The surface that this nanobody covered on its target, a bacterial SEL1-like repeat protein, was mostly helical, with exposed leucine, methionine and phenylalanine side chains bordered by glutamines, lysines and an arginine. Every structure and every verdict on binding here came from computation, not from experiment.

Target sequence: MRTSIVVISCVLLSANAALAQDCKDGLAAYATEDYPKAVTIFQPLAAKGDDCAQYQLGEMYMQGKGVPQDKARALELFKKAAAQGNQKAKLMAGFLERK

Starting nanobody: EVQLVESGGGQVETGGSLRLSCQASGSPISLYDTAWFRQRPGKEREFVATIDSKTGSTTYGSSVKGRFTISRDNAKSTVYLQMNSLKPEDTAVYYCYAQKDDYDSWGQGTQVTVSS

Predicted starting complex, target first:
């Protein structure tokens, strides 16, 4: 079980895409202010089109939490989530575009 | 176009409650997606809650979900934020925000201070 096999992860997330994580796992890491872990969870989810993860990663880029602040990247992520009907992302995309 | 005026801020002890109001004039609040943001000391403005203009669907920031409730009364052109179980980290200036298409508007903000 401690061996790094495809279906069992060590304490750190493996690069193996077989791990079944969702946005709630990233939110849990975020809530404990473990921003590097939150980014590690949100990035692959956002790349696969998870709108919750796109929104959360966008907020992290906007605030520079776990990643260097990048409002252009944040806006890009918010627009992707908004296109899927994510209400918070729609609001945040509009907010950033007006600045 | 729309003008927003917040009220109801103040000082309260940990565990207490406050209700913020945001009254819209110049245009009906029902035309706008509306939201509350807050700015904690030394931090950037952060999202608190939003209510969708068309569906009335509500969404919350993770730090306030379960404790805060956004609502609106279209007849009074007012959006509310009911804040329960307040904590010192909720201390901030709270801003009402309205957005429609290419337009947005901010209120002037109301201070909420939660003491230990």
């Amino acid at each position: 079980m401690r061996t790094s096999i495809v279906v069992i992860s060590c304490v750190l997330l493996s690069a193996n895409a077989a791990l079944a994580q969702d946005c709630k796992d990233g939110l849990a890491a975020y809530a404990t202010e473990d921003y590097p872990k939150a980014v590690t969870i949100f990035q692959p989810l956002a790349a696969k089109g998870d709108d919750c993860a796109q929104y959360q990663l966008g907020e992290m880029y906007m605030q520079g939490k776990g990643v260097p602040q990048d409002k252009a990247r944040a806006l890009e992520l918010f627009k992707k989530a908004a296109a899927q009907g994510n209400q918070k992302a729609k609001l945040m995309a509009g907010f950033l575009e007006r600045k | 176009e729309v003008q927003l005026v917040e009220s109801g801020g103040g000082q309260v002890e940990t565990g207490g409650s406050l209700r913020l109001s945001c009254q819209a004039s110049g245009s009906p609040i029902s035309l706008y997606d509306t939201a509350w943001f807050r700015q904690r000391p030394g931090k950037e403005r952060e999202f608190v809650a939003t209510i969708d203009s068309k569906t009335g669907s509500t969404t919350y920031g993770s730090s306030v979900k379960g404790r805060f409730t956004i609502s609106r009364d279209n007849a009074k052109s007012t959006v509310y934020l009911q804040m329960n179980s307040l904590k010192p980290e909720d201390t901030a200036v709270y801003y009402c925000y309205a957005q429609k298409d290419d337009y947005d508007s901010w209120g002037q903000g109301t201070q909420v201070t939660v003491s230990s």

Residues are numbered sequentially along each chain, not by an antibody scheme. At the outset, nanobody Ala35, Phe37, Phe47 and Tyr97 gathered around target Leu91, while nanobody Trp106 lay against target Phe95. CDR1 formed a salt bridge from Asp33 to target Lys90, CDR2 met target Gln87 and Lys88, and CDR3 reached target Arg98. Each step edited the nanobody and was compared with the working design, the best up to that point.

The first step made two CDR3 edits, Lys100→Trp and Asp104→Gly. The lysine had no steady contact, whereas the aspartate packed against target Arg98. Predicted binding was greatly reduced, and the complex could not be modelled with confidence. Removing an acid beside the arginine may have hurt, but so may the added bulk.

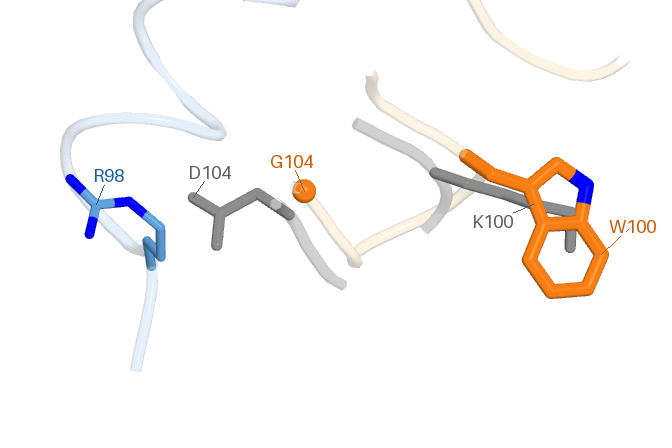
Lys100→Trp and Asp104→Gly near target Arg98, with old side chains in gray, new ones in orange and target residues in blue. Dashes in these pictures mark polar contacts in a single prediction; the text goes by what most predictions agree on, which may be fewer bonds.

Next came Ile51→Trp in CDR2, where the isoleucine grazed target Gln87, and Tyr97→Phe in CDR3, where the tyrosine rested on target Leu91. The variant was predicted to bind far worse. With no reliable model of its complex, the effects of a much larger side chain and a missing hydroxyl could not be separated.

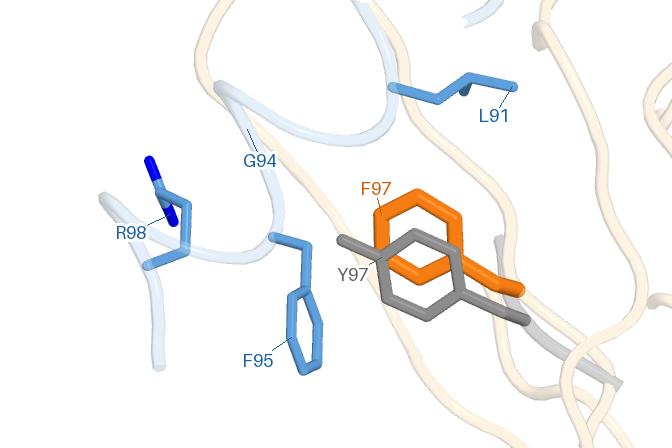
Tyr97→Phe with target Leu91, Gly94, Phe95 and Arg98.

Thr58→Val in CDR2 and Tyr103→Ser in CDR3 replaced residues that only brushed target Gln87 and Arg98, respectively. Predicted binding was essentially unchanged, and the starting sequence remained the working design. The new residues made equally faint contacts, suggesting that neither original side chain contributed much.

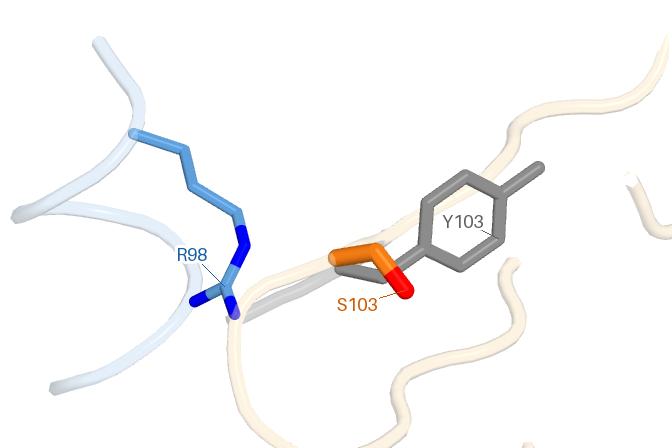
Tyr103→Ser beside target Arg98.

Asp101→Thr, at a CDR3 position with no lasting contact, was paired with Tyr103→Ile at the fringe of target Arg98. The score again stayed about level. Thr101 made no steady contact either and Ile103 just reached the arginine, so the interface probably had little to gain or lose.

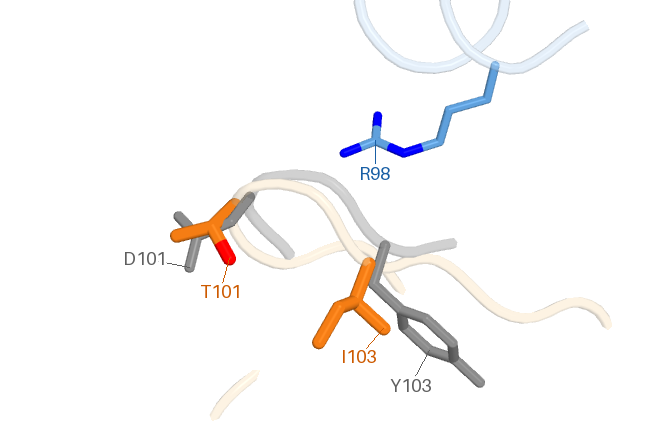
Asp101→Thr and Tyr103→Ile near target Arg98.

Asp101→Tyr then changed the same unengaged aspartate on its own. Predicted binding was about the same, and the edit was not kept. A backbone hydrogen bond to target Arg98 appeared, while nanobody Arg40 came close to the like charge of target Lys65. These changes may have cancelled, or both may have been minor.

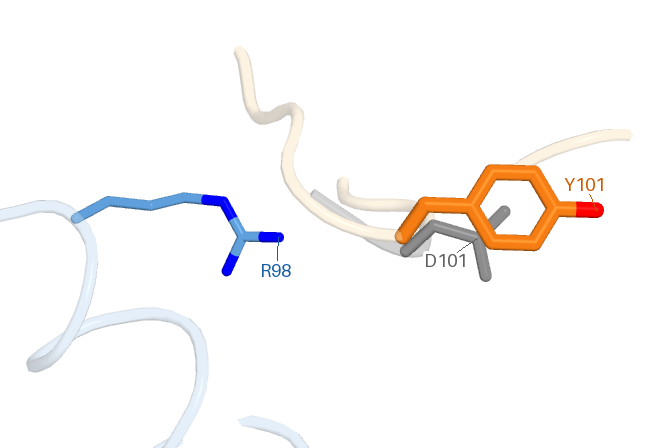
Asp101→Tyr near target Arg98.

Thr50→Trp enlarged a CDR2 residue that packed against target Gln87, and Tyr103→Asp put an acid where the tyrosine skimmed target Arg98. The pair was predicted to impair binding, and its placement on the target was uncertain. Since position 103 had tolerated other residues, crowding by tryptophan was the likelier cause, though it was not tested alone.

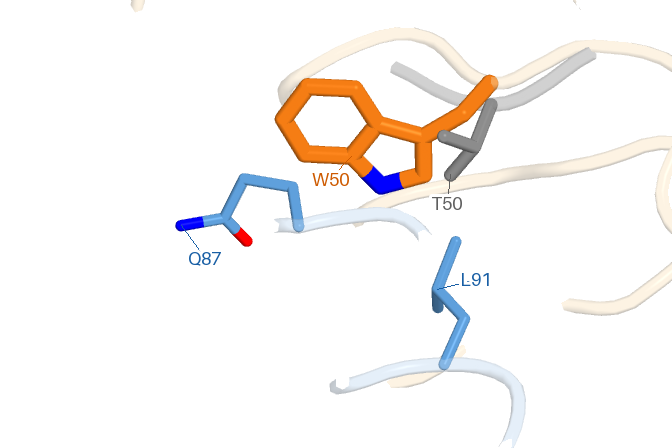
Thr50→Trp with target Gln87 and Leu91.

Thr59→Asp altered a CDR2 threonine that hydrogen-bonded to target Gln87 and lay along target Lys88. Predicted binding was greatly improved, and this variant became the working design. The aspartate gave up the bond to the glutamine but kept the packing and formed a salt bridge with the lysine, which also gained a backbone hydrogen bond from nanobody Tyr60. A short acid fitted against a positive charge probably explained the gain, which came even though nanobody Arg40 again approached target Lys65.

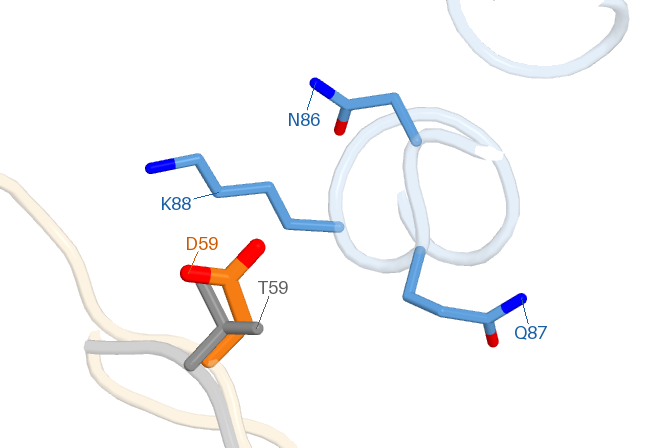
Thr59→Asp with target Asn86, Gln87 and Lys88.

Tyr97→Phe was then combined with Asp104→Ile, replacing residues that packed on target Leu91 and Arg98, respectively. This variant was far inferior by the score. Both new side chains kept those contacts, but nanobody Phe47 lost target Met92 and nanobody Tyr60 lost its bond to target Lys88. Stripping polar groups from CDR3 may have shifted the whole binder, though either edit could have been responsible.

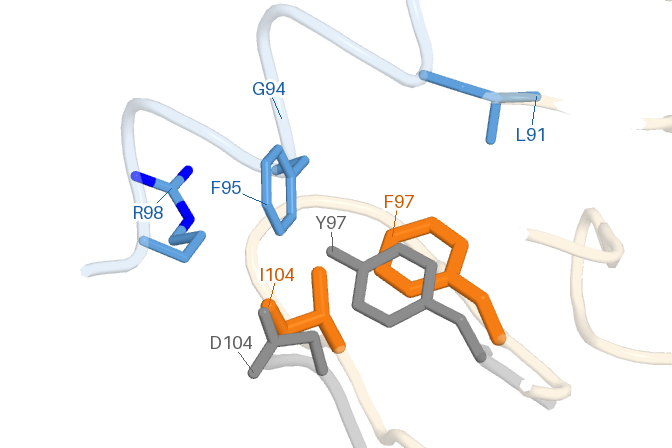
Tyr97→Phe and Asp104→Ile with target Leu91, Gly94, Phe95 and Arg98.

Lys100→Gly and Asp101→Pro changed adjacent CDR3 residues, the first without a steady partner and the second now just touching target Arg98. Together they were predicted to improve binding, and both were carried forward. Each made a backbone hydrogen bond to the arginine, while nanobody Asp102 lost its own. Nanobody Gln99 also gained packing on that arginine, as did Asp59 on target Gln87. Flexible glycine next to rigid proline plausibly favored a turn that presented backbone carbonyls to the positive charge.

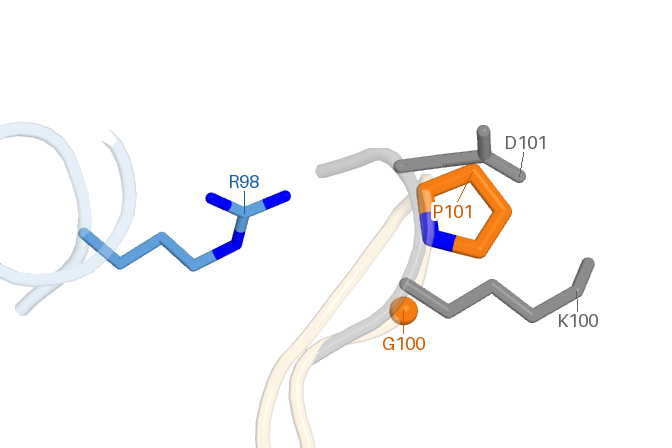
Lys100→Gly and Asp101→Pro beside target Arg98.

Asp59→Leu and Gln99→Arg followed. The aspartate packed on target Gln87 and held target Lys88 by a salt bridge and a bond to its backbone. The glutamine, in CDR3, bonded to the backbone of target Leu91 and lay against Leu91, Gly94 and Arg98 of that helix. Predicted binding fell sharply, and no dependable model of the complex emerged. Leucine could not form the salt bridge and the new arginine may have repelled the target's, so either edit was a plausible cause.

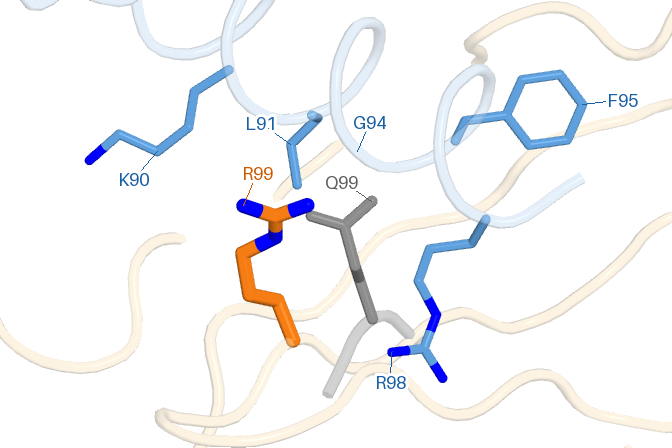
Gln99→Arg with target Lys90, Leu91, Gly94, Phe95 and Arg98.

Asp59→Trp exchanged the acidic partner of target Lys88 for a large aromatic ring. By the score, the result was much inferior. Tryptophan still packed on target Gln87 and Lys88 but made neither polar bond. Nanobody Thr50 moved from target Gln87 to Leu91, nanobody Phe37 lost target Met92, and framework Glu44 lost a hydrogen bond to target Gln69. Bulk apparently could not substitute for charge.

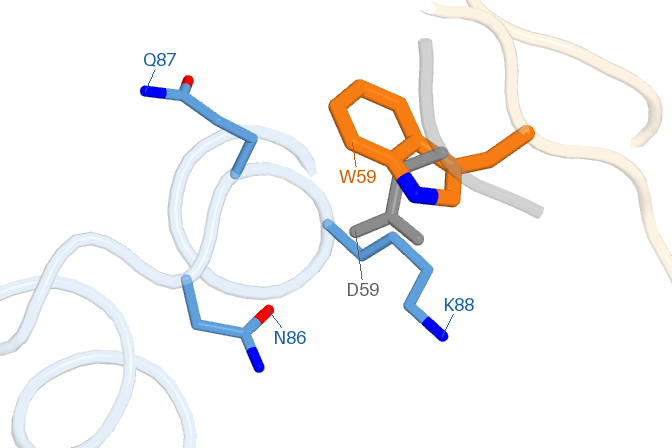
Asp59→Trp with target Asn86, Gln87 and Lys88.

Ser53→Gly, at a CDR2 position with no steady contact, accompanied Tyr103→Trp, where the tyrosine barely reached target Arg98. The variant was predicted to bind better and became the working design. Gly53 stayed out of contact, while Trp103 made a backbone hydrogen bond to the arginine. The larger ring may have helped settle CDR3, although an indirect contribution from the glycine could not be excluded.

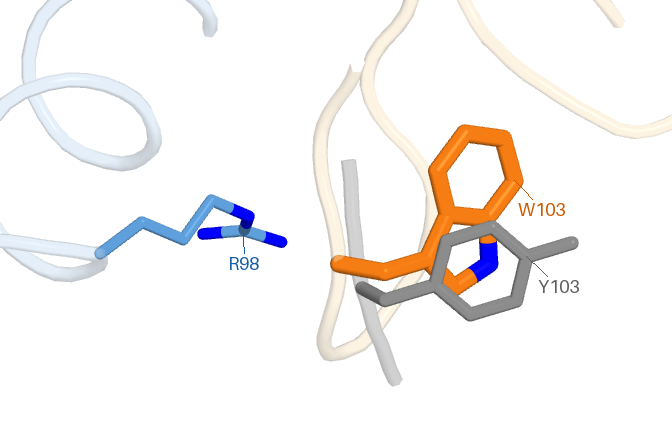
Tyr103→Trp beside target Arg98.

Tyr97→Phe was next paired with Pro101→Met. The tyrosine by now touched both target Leu91 and Phe95, and the proline made a backbone bond to target Arg98. Predicted binding was strongly reduced. Met101 kept its bond, but Phe97 retained only the leucine contact, and nanobody Gln99 and Trp103 lost their hold on the arginine. Losing the hydroxyl or the proline's rigidity may have loosened the loop.

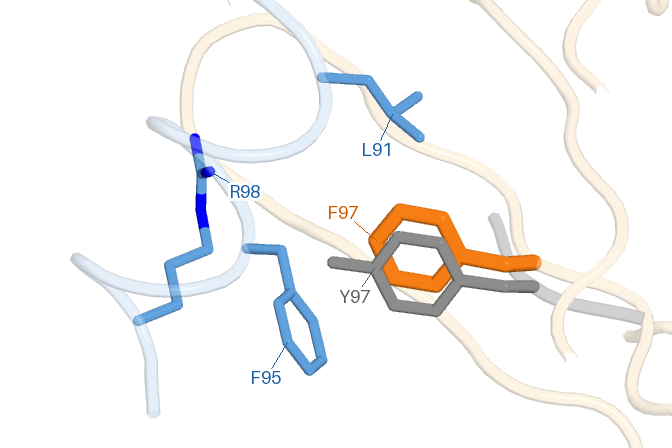
Tyr97→Phe with target Leu91, Phe95 and Arg98.

Ile51→Val shortened a side chain in faint contact with target Gln87. It made no appreciable difference to predicted binding and was not adopted. Valine touched the glutamine just as lightly, so the extra carbon seemed dispensable.

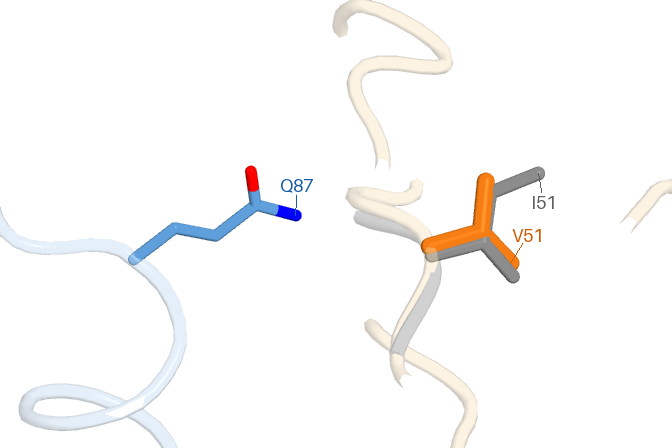
Ile51→Val near target Gln87.

Asp104→Tyr replaced the acid that lay against target Arg98. This single edit was predicted to impair binding severely. Tyrosine still packed on the arginine, but nanobody Trp103 lost its bond there, and nanobody Gln99 switched its hydrogen bond from the backbone of target Leu91 to that of Phe95. Together with the glycine and isoleucine variants, this suggested that a small, negative side chain helped keep CDR3 in register.

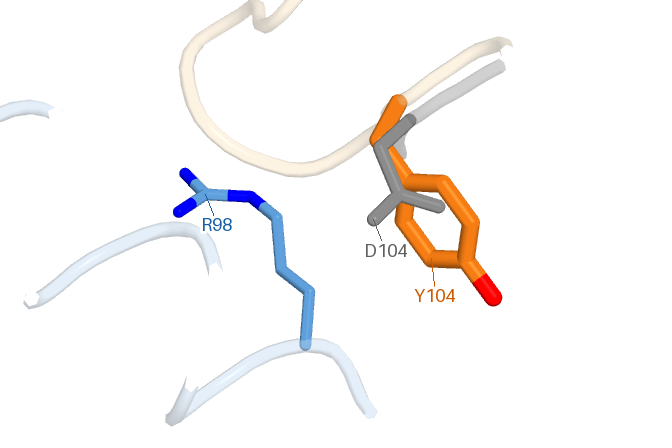
Asp104→Tyr beside target Arg98.

Asp59→Thr restored the original residue in place of the aspartate bridged to target Lys88. The revertant was predicted to bind much worse. Threonine packed on target Gln87 and Lys88 without the salt bridge or backbone bond, and nanobody Gln99 slipped off target Arg98. Because threonine is similar in size to aspartate, the missing charge was the most likely reason.

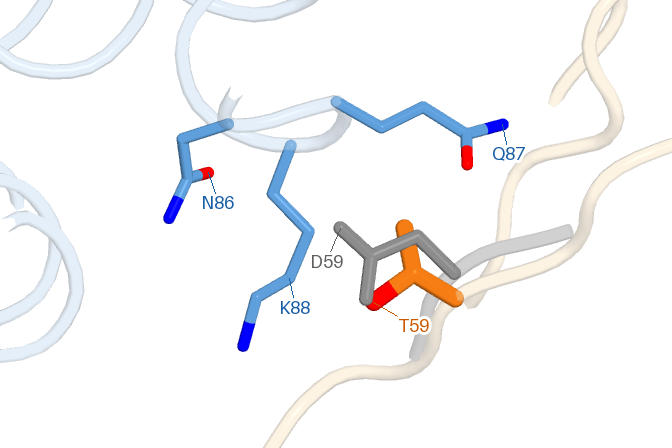
Asp59→Thr with target Asn86, Gln87 and Lys88.

Thr50→Ser trimmed the residue resting on target Gln87, while Tyr97→Phe altered the ring lying across target Leu91 and Phe95. Predicted binding was greatly reduced. Ser50 merely grazed the leucine, and Phe97 lost the phenylalanine contact. Nanobody Ala35 and Phe37 also came away from target Leu91, and nanobody Asp52 lost a salt bridge to target Lys90. The two small deletions may together have unseated the central packing.

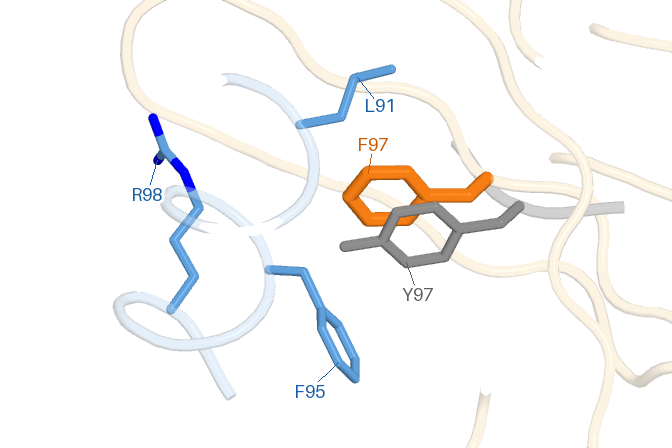
Tyr97→Phe with target Leu91, Phe95 and Arg98.

Gln99→Met and Pro101→Ser changed the glutamine bonded to the backbone of target Leu91 and the proline bonded to target Arg98. The variant was inferior by the score. Methionine preserved the packing on target Leu91, Gly94 and Arg98 but not the hydrogen bond, while serine kept the backbone bond to the arginine. The lost amide or a more flexible loop could have accounted for the decline.

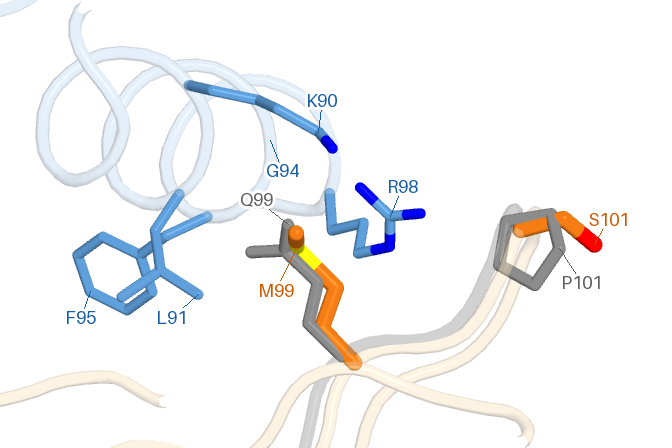
Gln99→Met and Pro101→Ser with target Lys90, Leu91, Gly94, Phe95 and Arg98.

The best design overall carried Ser53→Gly, Thr59→Asp, Lys100→Gly, Asp101→Pro and Tyr103→Trp. It was predicted to bind far better than the starting nanobody, with a confidently modelled interface.

Final nanobody: EVQLVESGGGQVETGGSLRLSCQASGSPISLYDTAWFRQRPGKEREFVATIDGKTGSTDYGSSVKGRFTISRDNAKSTVYLQMNSLKPEDTAVYYCYAQGPDWDSWGQGTQVTVSS

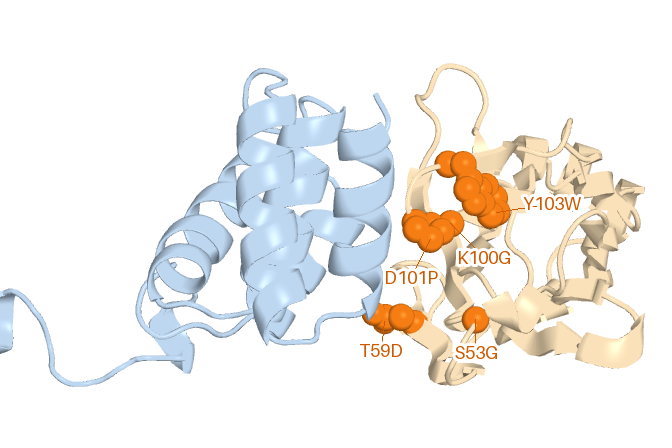
The final complex, with the target in pale blue, the nanobody in pale orange and side chains that differ from the start as orange spheres.

The predictions favored a hydrophobic center held by polar contacts on either side. Target Leu91, Met92 and Phe95 were covered by nanobody Ala35, Phe37, Phe47, Tyr97 and Trp106. Every variant with phenylalanine at nanobody position 97 was predicted to bind far worse, although that edit never came alone. At one end of the patch, target Lys88 called for an acid at nanobody position 59, the best-supported preference, while nanobody Asp33 and Asp52 paired with target Lys90. At the other, target Arg98 was best served by backbone hydrogen bonds from a CDR3 containing Gly100, Pro101 and Trp103, with aspartate at 104 and, less certainly, glutamine at 99. Nanobody positions 51 and 58 tolerated conservative edits. The predictions argued against neutral replacements for nanobody Asp59 or Asp104 and, more tentatively, against tryptophan at 50 or 51 or a positive charge at 99.